Substitutions in a nanobody modelled against a Paenibacillus helix-turn-helix protein

The starting design was a 123-residue nanobody set against a largely helical surface of its target, a helix-turn-helix conjugative transposon-like domain-containing protein from Paenibacillus. None of the binders described here was made or assayed; all structures and effects on binding were computed.

Target sequence: MEKKVPQISLSEDEFIELLLLARQNNKEATLRLIQHFEDDILYLSKFINMPSEDAVQSIKLELLQLIKHGSYGCITSD

Starting nanobody: QVQLVETGGGLVQAGGSLRLSCVASGGLDSIKVVGWFRQAPGKERDFVAGIIIFVGFTYYQDSVKGRFTISRDNAKNTVYLQMNSLKPEDTAVYYCKARARGSYNPDETYDVWGRGTLVTVSS

Modelled complex:
Amino acid sequence: MEKKVPQISLSEDEFIELLLLARQNNKEATLRLIQHFEDDILYLSKFINMPSEDAVQSIKLELLQLIKHGSYGCITSD
Amino acid sequence: QVQLVETGGGLVQAGGSLRLSCVASGGLDSIKVVGWFRQAPGKERDFVAGIIIFVGFTYYQDSVKGRFTISRDNAKNTVYLQMNSLKPEDTAVYYCKARARGSYNPDETYDVWGRGTLVTVSS
Repeated sequence: MEKKVPQISLSEDEFIELLLLARQNNKEATLRLIQHFEDDILYLSKFINMPSEDAVQSIKLELLQLIKHGSYGCITSD
Repeated sequence: QVQLVETGGGLVQAGGSLRLSCVASGGLDSIKVVGWFRQAPGKERDFVAGIIIFVGFTYYQDSVKGRFTISRDNAKNTVYLQMNSLKPEDTAVYYCKARARGSYNPDETYDVWGRGTLVTVSS
């Protein structure tokens, strides 16, 4: 019996697959990656001193930069 | 349950550097997000920086951007806050906070705070 668990886990293989597609400008894969972290994005947004919609957008834009240009599983650049 | 212990606080002169450590009991595997917060005397606890552990995504408050770096070392079960170009305004008790998945129901999350470590920046 399969349960719907939106934030349980994304296997390393599944993540790499989506990341590779997103870096090849696949918009659906990019959206899926951002959606996968949406609960964590919302969590972080609560702590930022700006209107919540602006905070969520700011975090999403920075996450998009990491998806497009960052290294998997490594230290992020400033 | 996960427990967090902060270390690395102390007295440093303005312009100096300090590295804080947040060590997570049981490792980082169950932890989704770690944040650093600070509370100066007479003020509210403010967000400083956060990291989404799985992907290594980092986010910073504007006042520390470019001076502070949050990072993780999974082998040591530790999240760091490297603080450079310190100012007297950075004086505060620094806390780490983790959002962790429940052991029996990973859909459920819980928060845990460390006890804090004092950073004093003298002029």

Residues are numbered sequentially along each chain, without an antibody numbering scheme. In the starting model, CDR2 residues I52, F54, V55, F57 and Y59 covered a mostly hydrophobic patch that included target F15, F37, L44, I59, L63 and L66. Nanobody K32 and R99 formed salt bridges with target D40, and framework K65 formed one with target E62. Each design was built on, and compared with, the best one so far, termed the baseline. Substituted residues always belong to the nanobody.

1. F57->M replaced a CDR2 ring that lay against target I59, E62, L63 and L66. The design was predicted to bind more tightly and became the baseline. Methionine met the same residues, so the contacts did not explain the gain, although a flexible chain may have fitted this surface more easily.

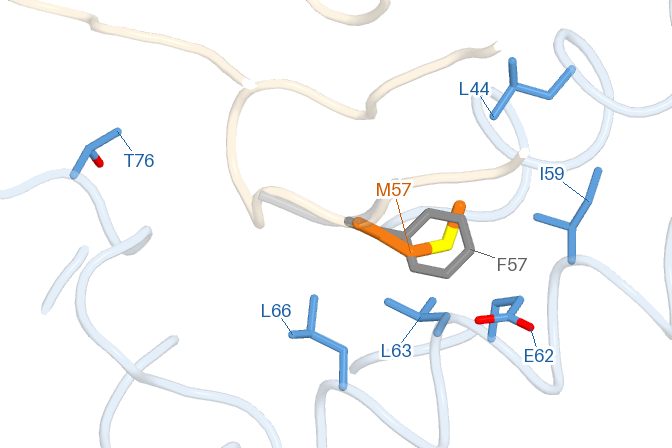
F57->M near target I59, E62, L63 and L66, with the old side chain in gray, the new one in orange and target residues in blue. Here and below, any dashes link polar atoms that lie close in one sampled model; only those that persist from model to model count as bonds in the text.

2. V33->H/I52->H/G56->F altered CDR1 and CDR2. V33 had contacted target D40, Y43 and L44, I52 had contacted target F37, D40 and L44, and G56 had grazed target L66. Predicted affinity was far lower, and the design was dropped. No reliable binding orientation emerged. Polar rings may have been poor replacements for the aliphatic side chains, or position 56 may have lacked room for phenylalanine.

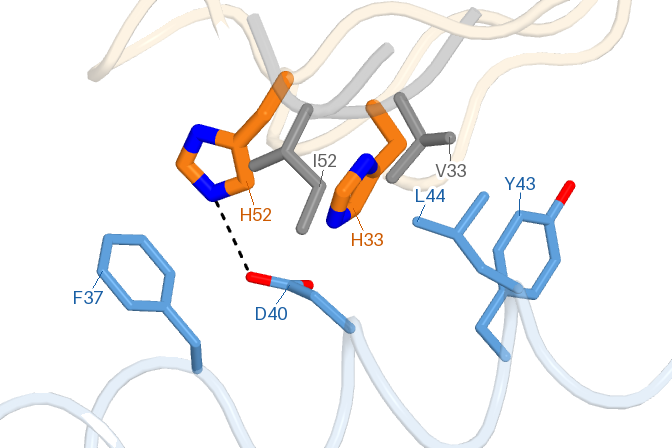
I52->H and V33->H beside target F37, D40, Y43 and L44.

3. D107->Y changed a CDR3 residue that only brushed target I8. Predicted affinity was essentially unchanged, and the baseline stood. The tyrosine rested on target V5 and I8, suggesting that extra contact near the target's N-terminus was worth little.

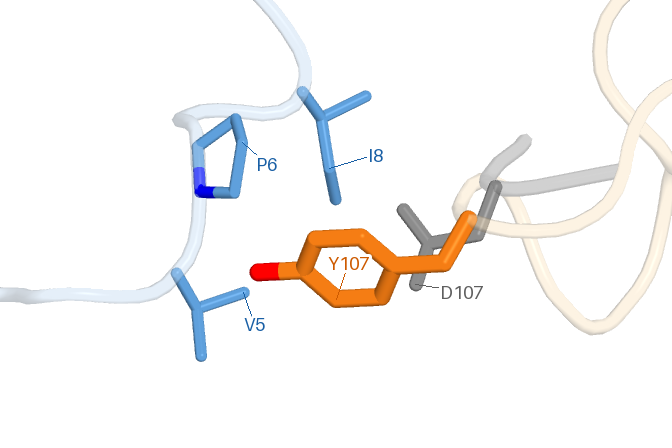
D107->Y with target V5, P6 and I8.

4. I52->Y/F54->Y/A98->M/R99->L involved two CDR2 residues touching target F37, an alanine grazing target Y43, and the arginine that bridged to target D40 and hydrogen-bonded to the backbone of target D39. The set was predicted to weaken binding greatly and was discarded. The complex could not be modelled with confidence. Leucine could not have reproduced the arginine's polar bonds, but added bulk at the other sites may also have mattered.

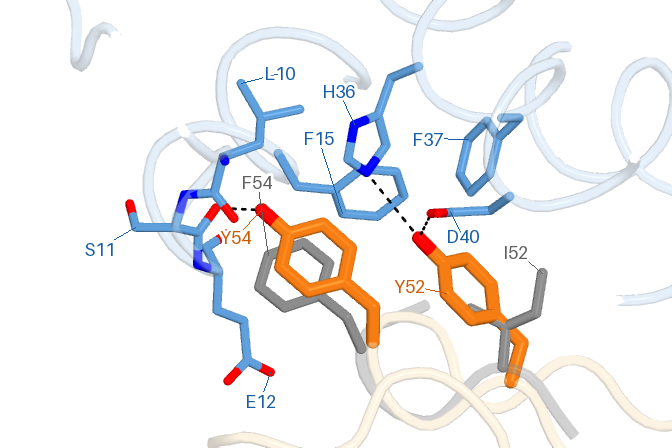
F54->Y and I52->Y near target F15, H36, F37 and D40.

5. F54->N/Y59->R/R99->F replaced the ring on target F15 and F37, the tyrosine that hydrogen-bonded to target S58 beside I48, I59 and E62, and the arginine paired with target D40. The design was predicted to bind much more weakly and was not kept. R59 bonded to target S58 and gained a salt bridge with target E62, but N54 lost target F15 and F99 made no polar bonds. These losses, with reduced packing by V33 and V55, probably outweighed the new charge pair.

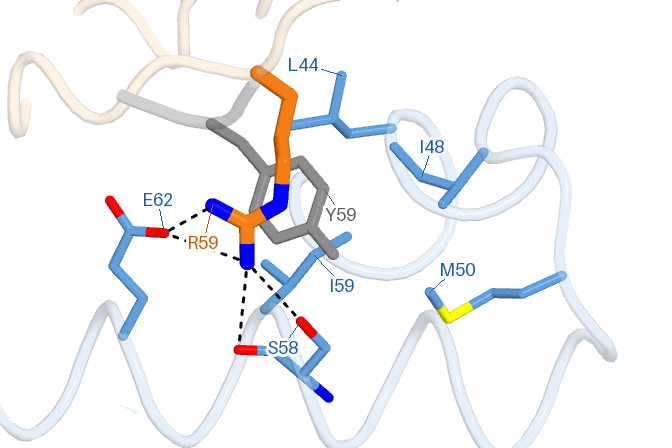
Y59->R among target L44, I48, S58, I59 and E62.

6. V33->N/F54->S/R99->M/D107->V changed the valine on target D40, Y43 and L44, the ring on target F15 and F37, the arginine at target D40, and the aspartate near target I8. Predicted affinity fell sharply, leaving the baseline in place. No dependable model of the complex resulted. Removing hydrophobic surface and a salt bridge together was a plausible cause.

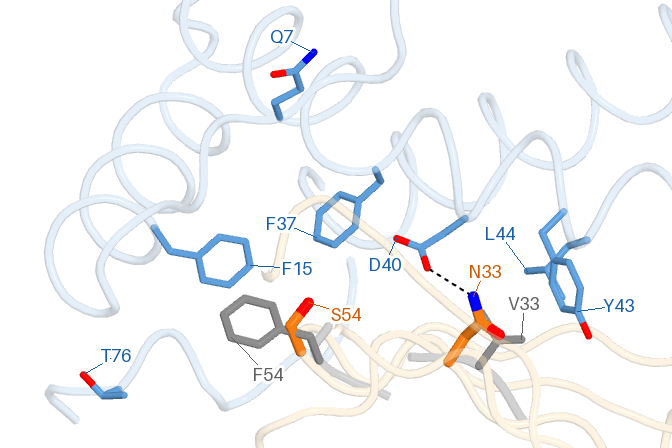
F54->S and V33->N with target F15, F37, D40, Y43 and L44.

7. G50->A/F54->Y/Y59->W/D107->N combined changes at light contacts with target L44 and I8, at the ring on target F15 and F37, and at the tyrosine bonded to target S58. Much weaker binding was predicted, and the design was set aside. Y54 kept its partners and N107 met target Q7. W59 reached target L44 but lacked the hydrogen bond, while V33 and I52 both lost L44, so the larger ring may have crowded its neighbours.

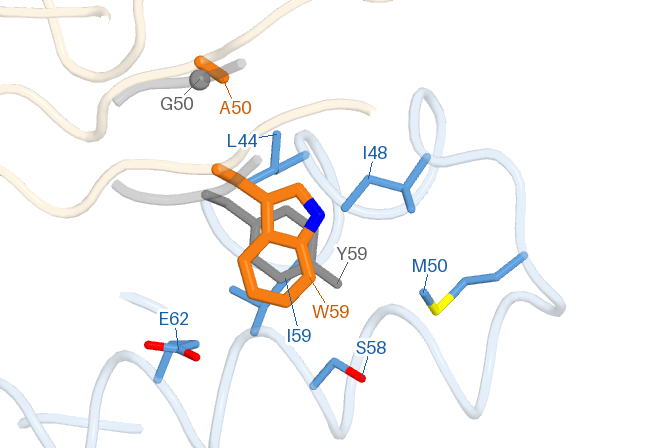
Y59->W and G50->A near target L44, I48, S58, I59 and E62.

8. R99->P removed the CDR3 arginine that engaged target D39, D40 and Y43. This was predicted to weaken binding, so arginine stayed. Proline touched only target Y43. The lost salt bridge and backbone hydrogen bond were the likely cause, though proline could also have constrained the loop.

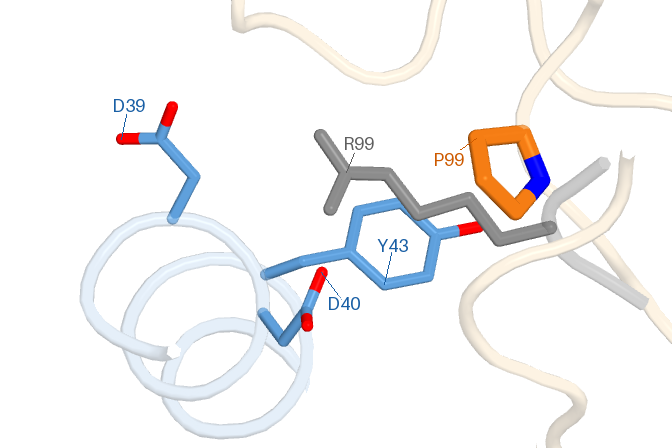
R99->P beside target D39, D40 and Y43.

9. I52->F/F54->E/D107->Y altered the isoleucine on target F37, D40 and L44, the ring on target F15 and F37, and the aspartate near target I8. Predicted affinity was higher, and all three substitutions entered the baseline. F52 additionally reached target I41, while E54 preserved the packing at its position and hydrogen-bonded to target H36. Target L44 gained contact with Y59 and lost it with V33. Because Y107 only skimmed target P6 and Q7 and had been neutral alone, the gain probably came from one or both CDR2 changes.

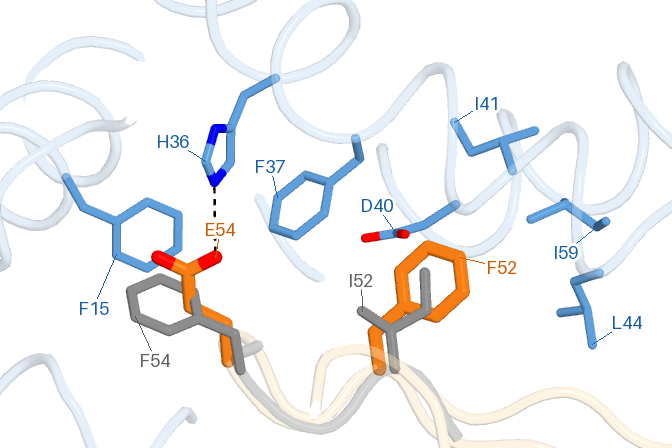
I52->F and F54->E with target F15, H36, F37, I41 and L44.

10. V33->I/E54->I/Y107->N changed the valine on target D40 and Y43, the glutamate bonded to target H36, and the tyrosine near target P6 and Q7. The design was predicted to bind more weakly and was not adopted. I33 kept the same partners, but I54 retained only target F37, and R99 lost its hold on target D39. New hydrogen bonds elsewhere apparently did not compensate.

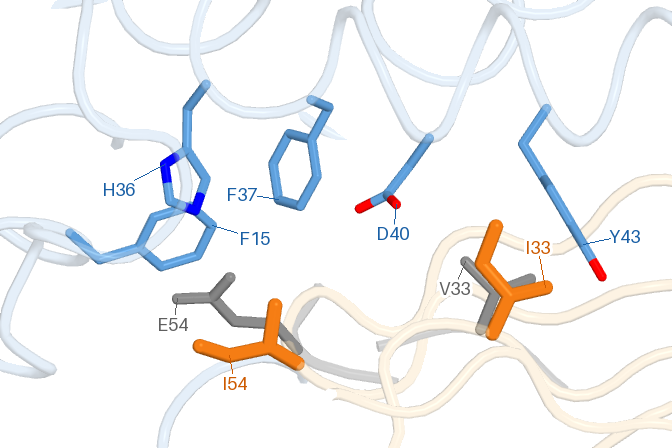
E54->I and V33->I near target F15, H36, F37, D40 and Y43.

11. M57->F restored the original ring where methionine lay on target I59, E62, L63 and L66. Little change in affinity was predicted, and methionine remained. The ring met the same residues, although E54 lost contact with target F15. Methionine's advantage in design 1 therefore seemed to depend on the surrounding sequence.

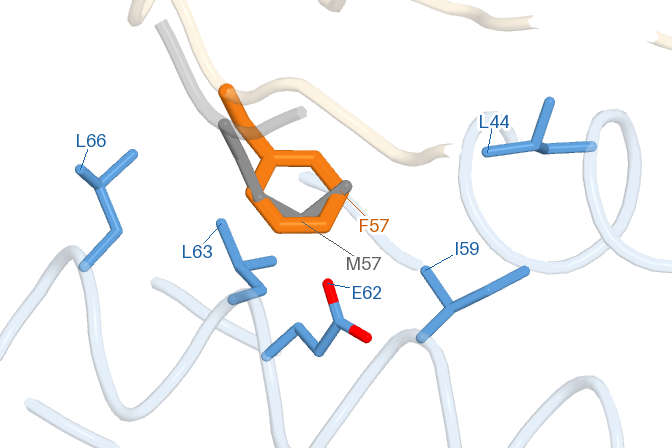
M57->F against target I59, E62, L63 and L66.

12. E54->W/T58->K/Y59->Q replaced the hydrogen-bond partners of target H36 and S58, along with a threonine grazing target E62. Predicted affinity was much lower, and the baseline was retained. The nanobody shifted: W54 left target H36 and F37 for L10, S11, E12 and F15, and K58 paired with target D78. Q59 hydrogen-bonded to target E62 but gave up the tyrosine's broad packing, for which the new peripheral contacts were probably a poor exchange.

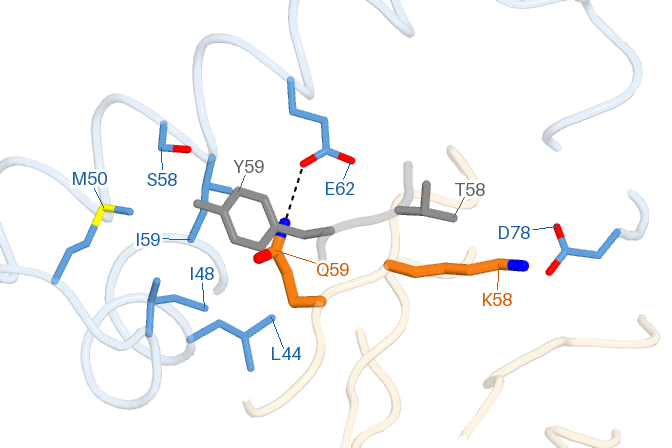
Y59->Q and T58->K with target L44, I48, S58, I59, E62 and D78.

13. V55->I/M57->F/G102->S/Y107->S changed the valine on target F15, F37 and L66, the methionine on target I59, E62, L63 and L66, and two CDR3 residues with little or no target contact. The combination was predicted to strengthen binding and was carried forward whole. I55 added target L63, F57 kept the methionine's partners, and neither serine made a lasting contact. Fuller packing at position 55 was the likeliest explanation, though that substitution was not tested alone.

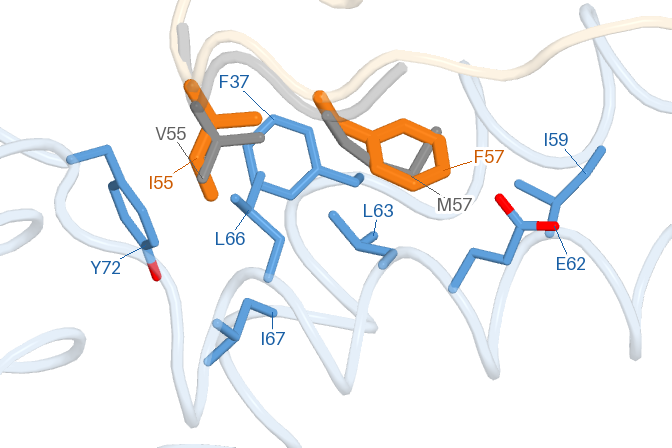
V55->I and M57->F among target F37, I59, E62, L63 and L66.

14. F52->L/E54->W/I55->L/F57->L altered CDR2 across the patch running from target F15 and F37 to L44, I59 and L66. A large drop in affinity was predicted, and the design was discarded. L52 lost target I41 and L44, L57 lost target I59, and W54 reached target E12 but made no bond to H36. L55 kept its partners. Hydrophobicity alone appeared insufficient without the right reach and shape.

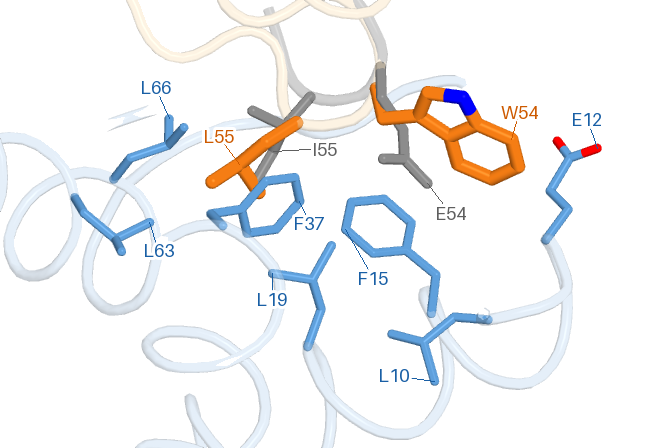
I55->L and E54->W near target E12, F15, F37, L63 and L66.

15. V33->I enlarged the CDR1 residue on target D40 and Y43. The design was predicted to bind about as tightly as the baseline, which was kept. The extra methylene found no new partner, suggesting that the loss in design 10 had come from its other substitutions.

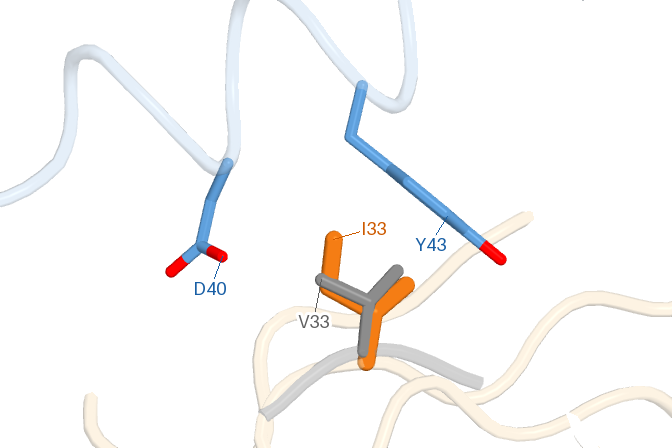
V33->I beside target D40 and Y43.

16. G56->Q/F57->Y/Y59->L/D111->F changed a glycine near target L66, the ring on target I59, E62, L63 and L66, and the hydrogen-bond partners of target S58 and Y43. Predicted affinity was lower, so none was retained. Y57 gained a hydrogen bond to target E62, but L59 touched only target L44 and I48, and F111 met target Y43 without bonding. The nanobody also moved, costing framework F47 some packing and K65 its salt bridge. The shorter side chain at position 59 may have contributed.

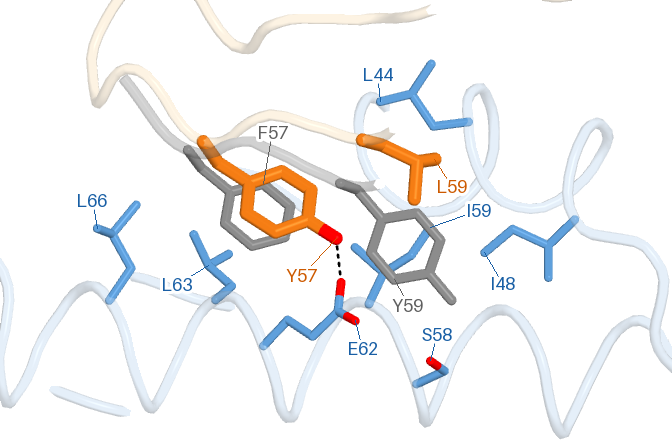
F57->Y and Y59->L with target L44, I48, S58, I59, E62 and L66.

17. V33->F/I55->V/D111->E altered the valine on target D40 and Y43, the isoleucine on target F15, F37, L63 and L66, and the aspartate bonded to target Y43. These were predicted to weaken binding and were dropped. E111 kept the hydrogen bond, F33 traded target D40 for L44, V55 lost target L63, and E54 lost target F37. This was consistent with a benefit from I55, but F33 could equally have been responsible.

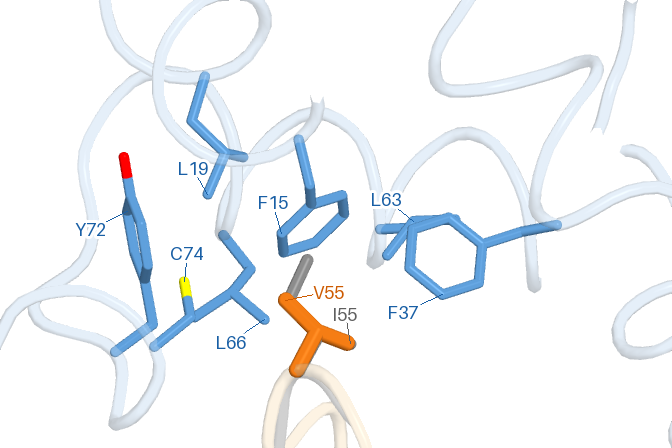
I55->V near target F15, F37, L63 and L66.

18. R99->V replaced the arginine that bonded to target D39 and D40 and lay on Y43. The design was predicted to bind more weakly, and the baseline held. Valine touched only target Y43, which lost its contacts with D111 but gained a hydrogen bond from K97. Together with design 8, this suggested that arginine's charge and reach mattered, beyond any backbone effect of proline.

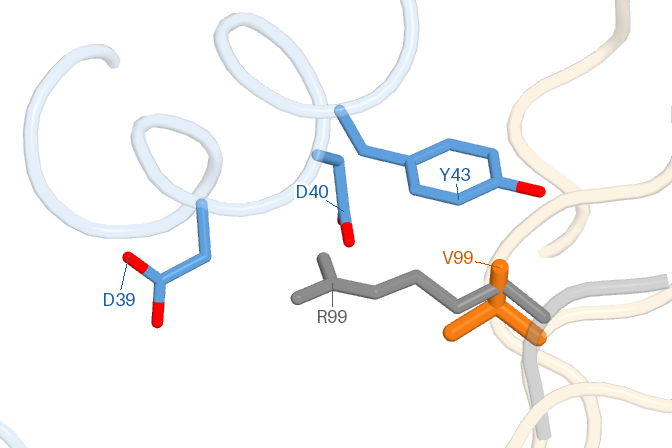
R99->V with target D39, D40 and Y43.

The best overall was design 13, which had a confidently modelled interface and was predicted to bind much more tightly than the starting nanobody. Its net substitutions were I52->F/F54->E/V55->I/G102->S/D107->S.

Final nanobody: QVQLVETGGGLVQAGGSLRLSCVASGGLDSIKVVGWFRQAPGKERDFVAGIFIEIGFTYYQDSVKGRFTISRDNAKNTVYLQMNSLKPEDTAVYYCKARARSSYNPSETYDVWGRGTLVTVSS

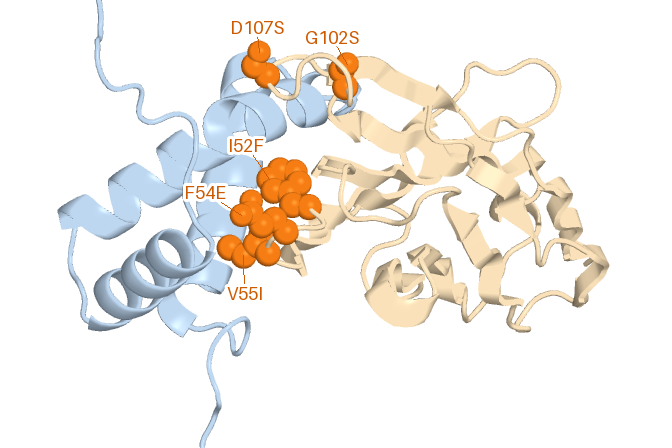
The final complex, with the target in pale blue, the nanobody in pale orange and side chains that differ from the start as orange spheres.

The predictions favored a closely fitted CDR2 over the target's hydrophobic patch: phenylalanine at 52 against target F37, I41 and L44, isoleucine at 55 reaching target L63, and phenylalanine or methionine at 57. At the edges, they favored side chains that both packed and hydrogen-bonded, namely E54 at target H36 and Y59 at target S58. Apart from position 57, these preferences rested on combined substitutions. Single substitutions supported keeping R99 opposite target D39 and D40, and allowed valine or isoleucine at 33. K32, K65 and D111 supplied further polar contacts, and framework F37 and F47 packed around target F47. Designs were predicted to bind more weakly whenever they removed R99, replaced Y59, or put tryptophan at 54 or a polar residue at 33, while added contact with the target's N-terminus brought no evident benefit.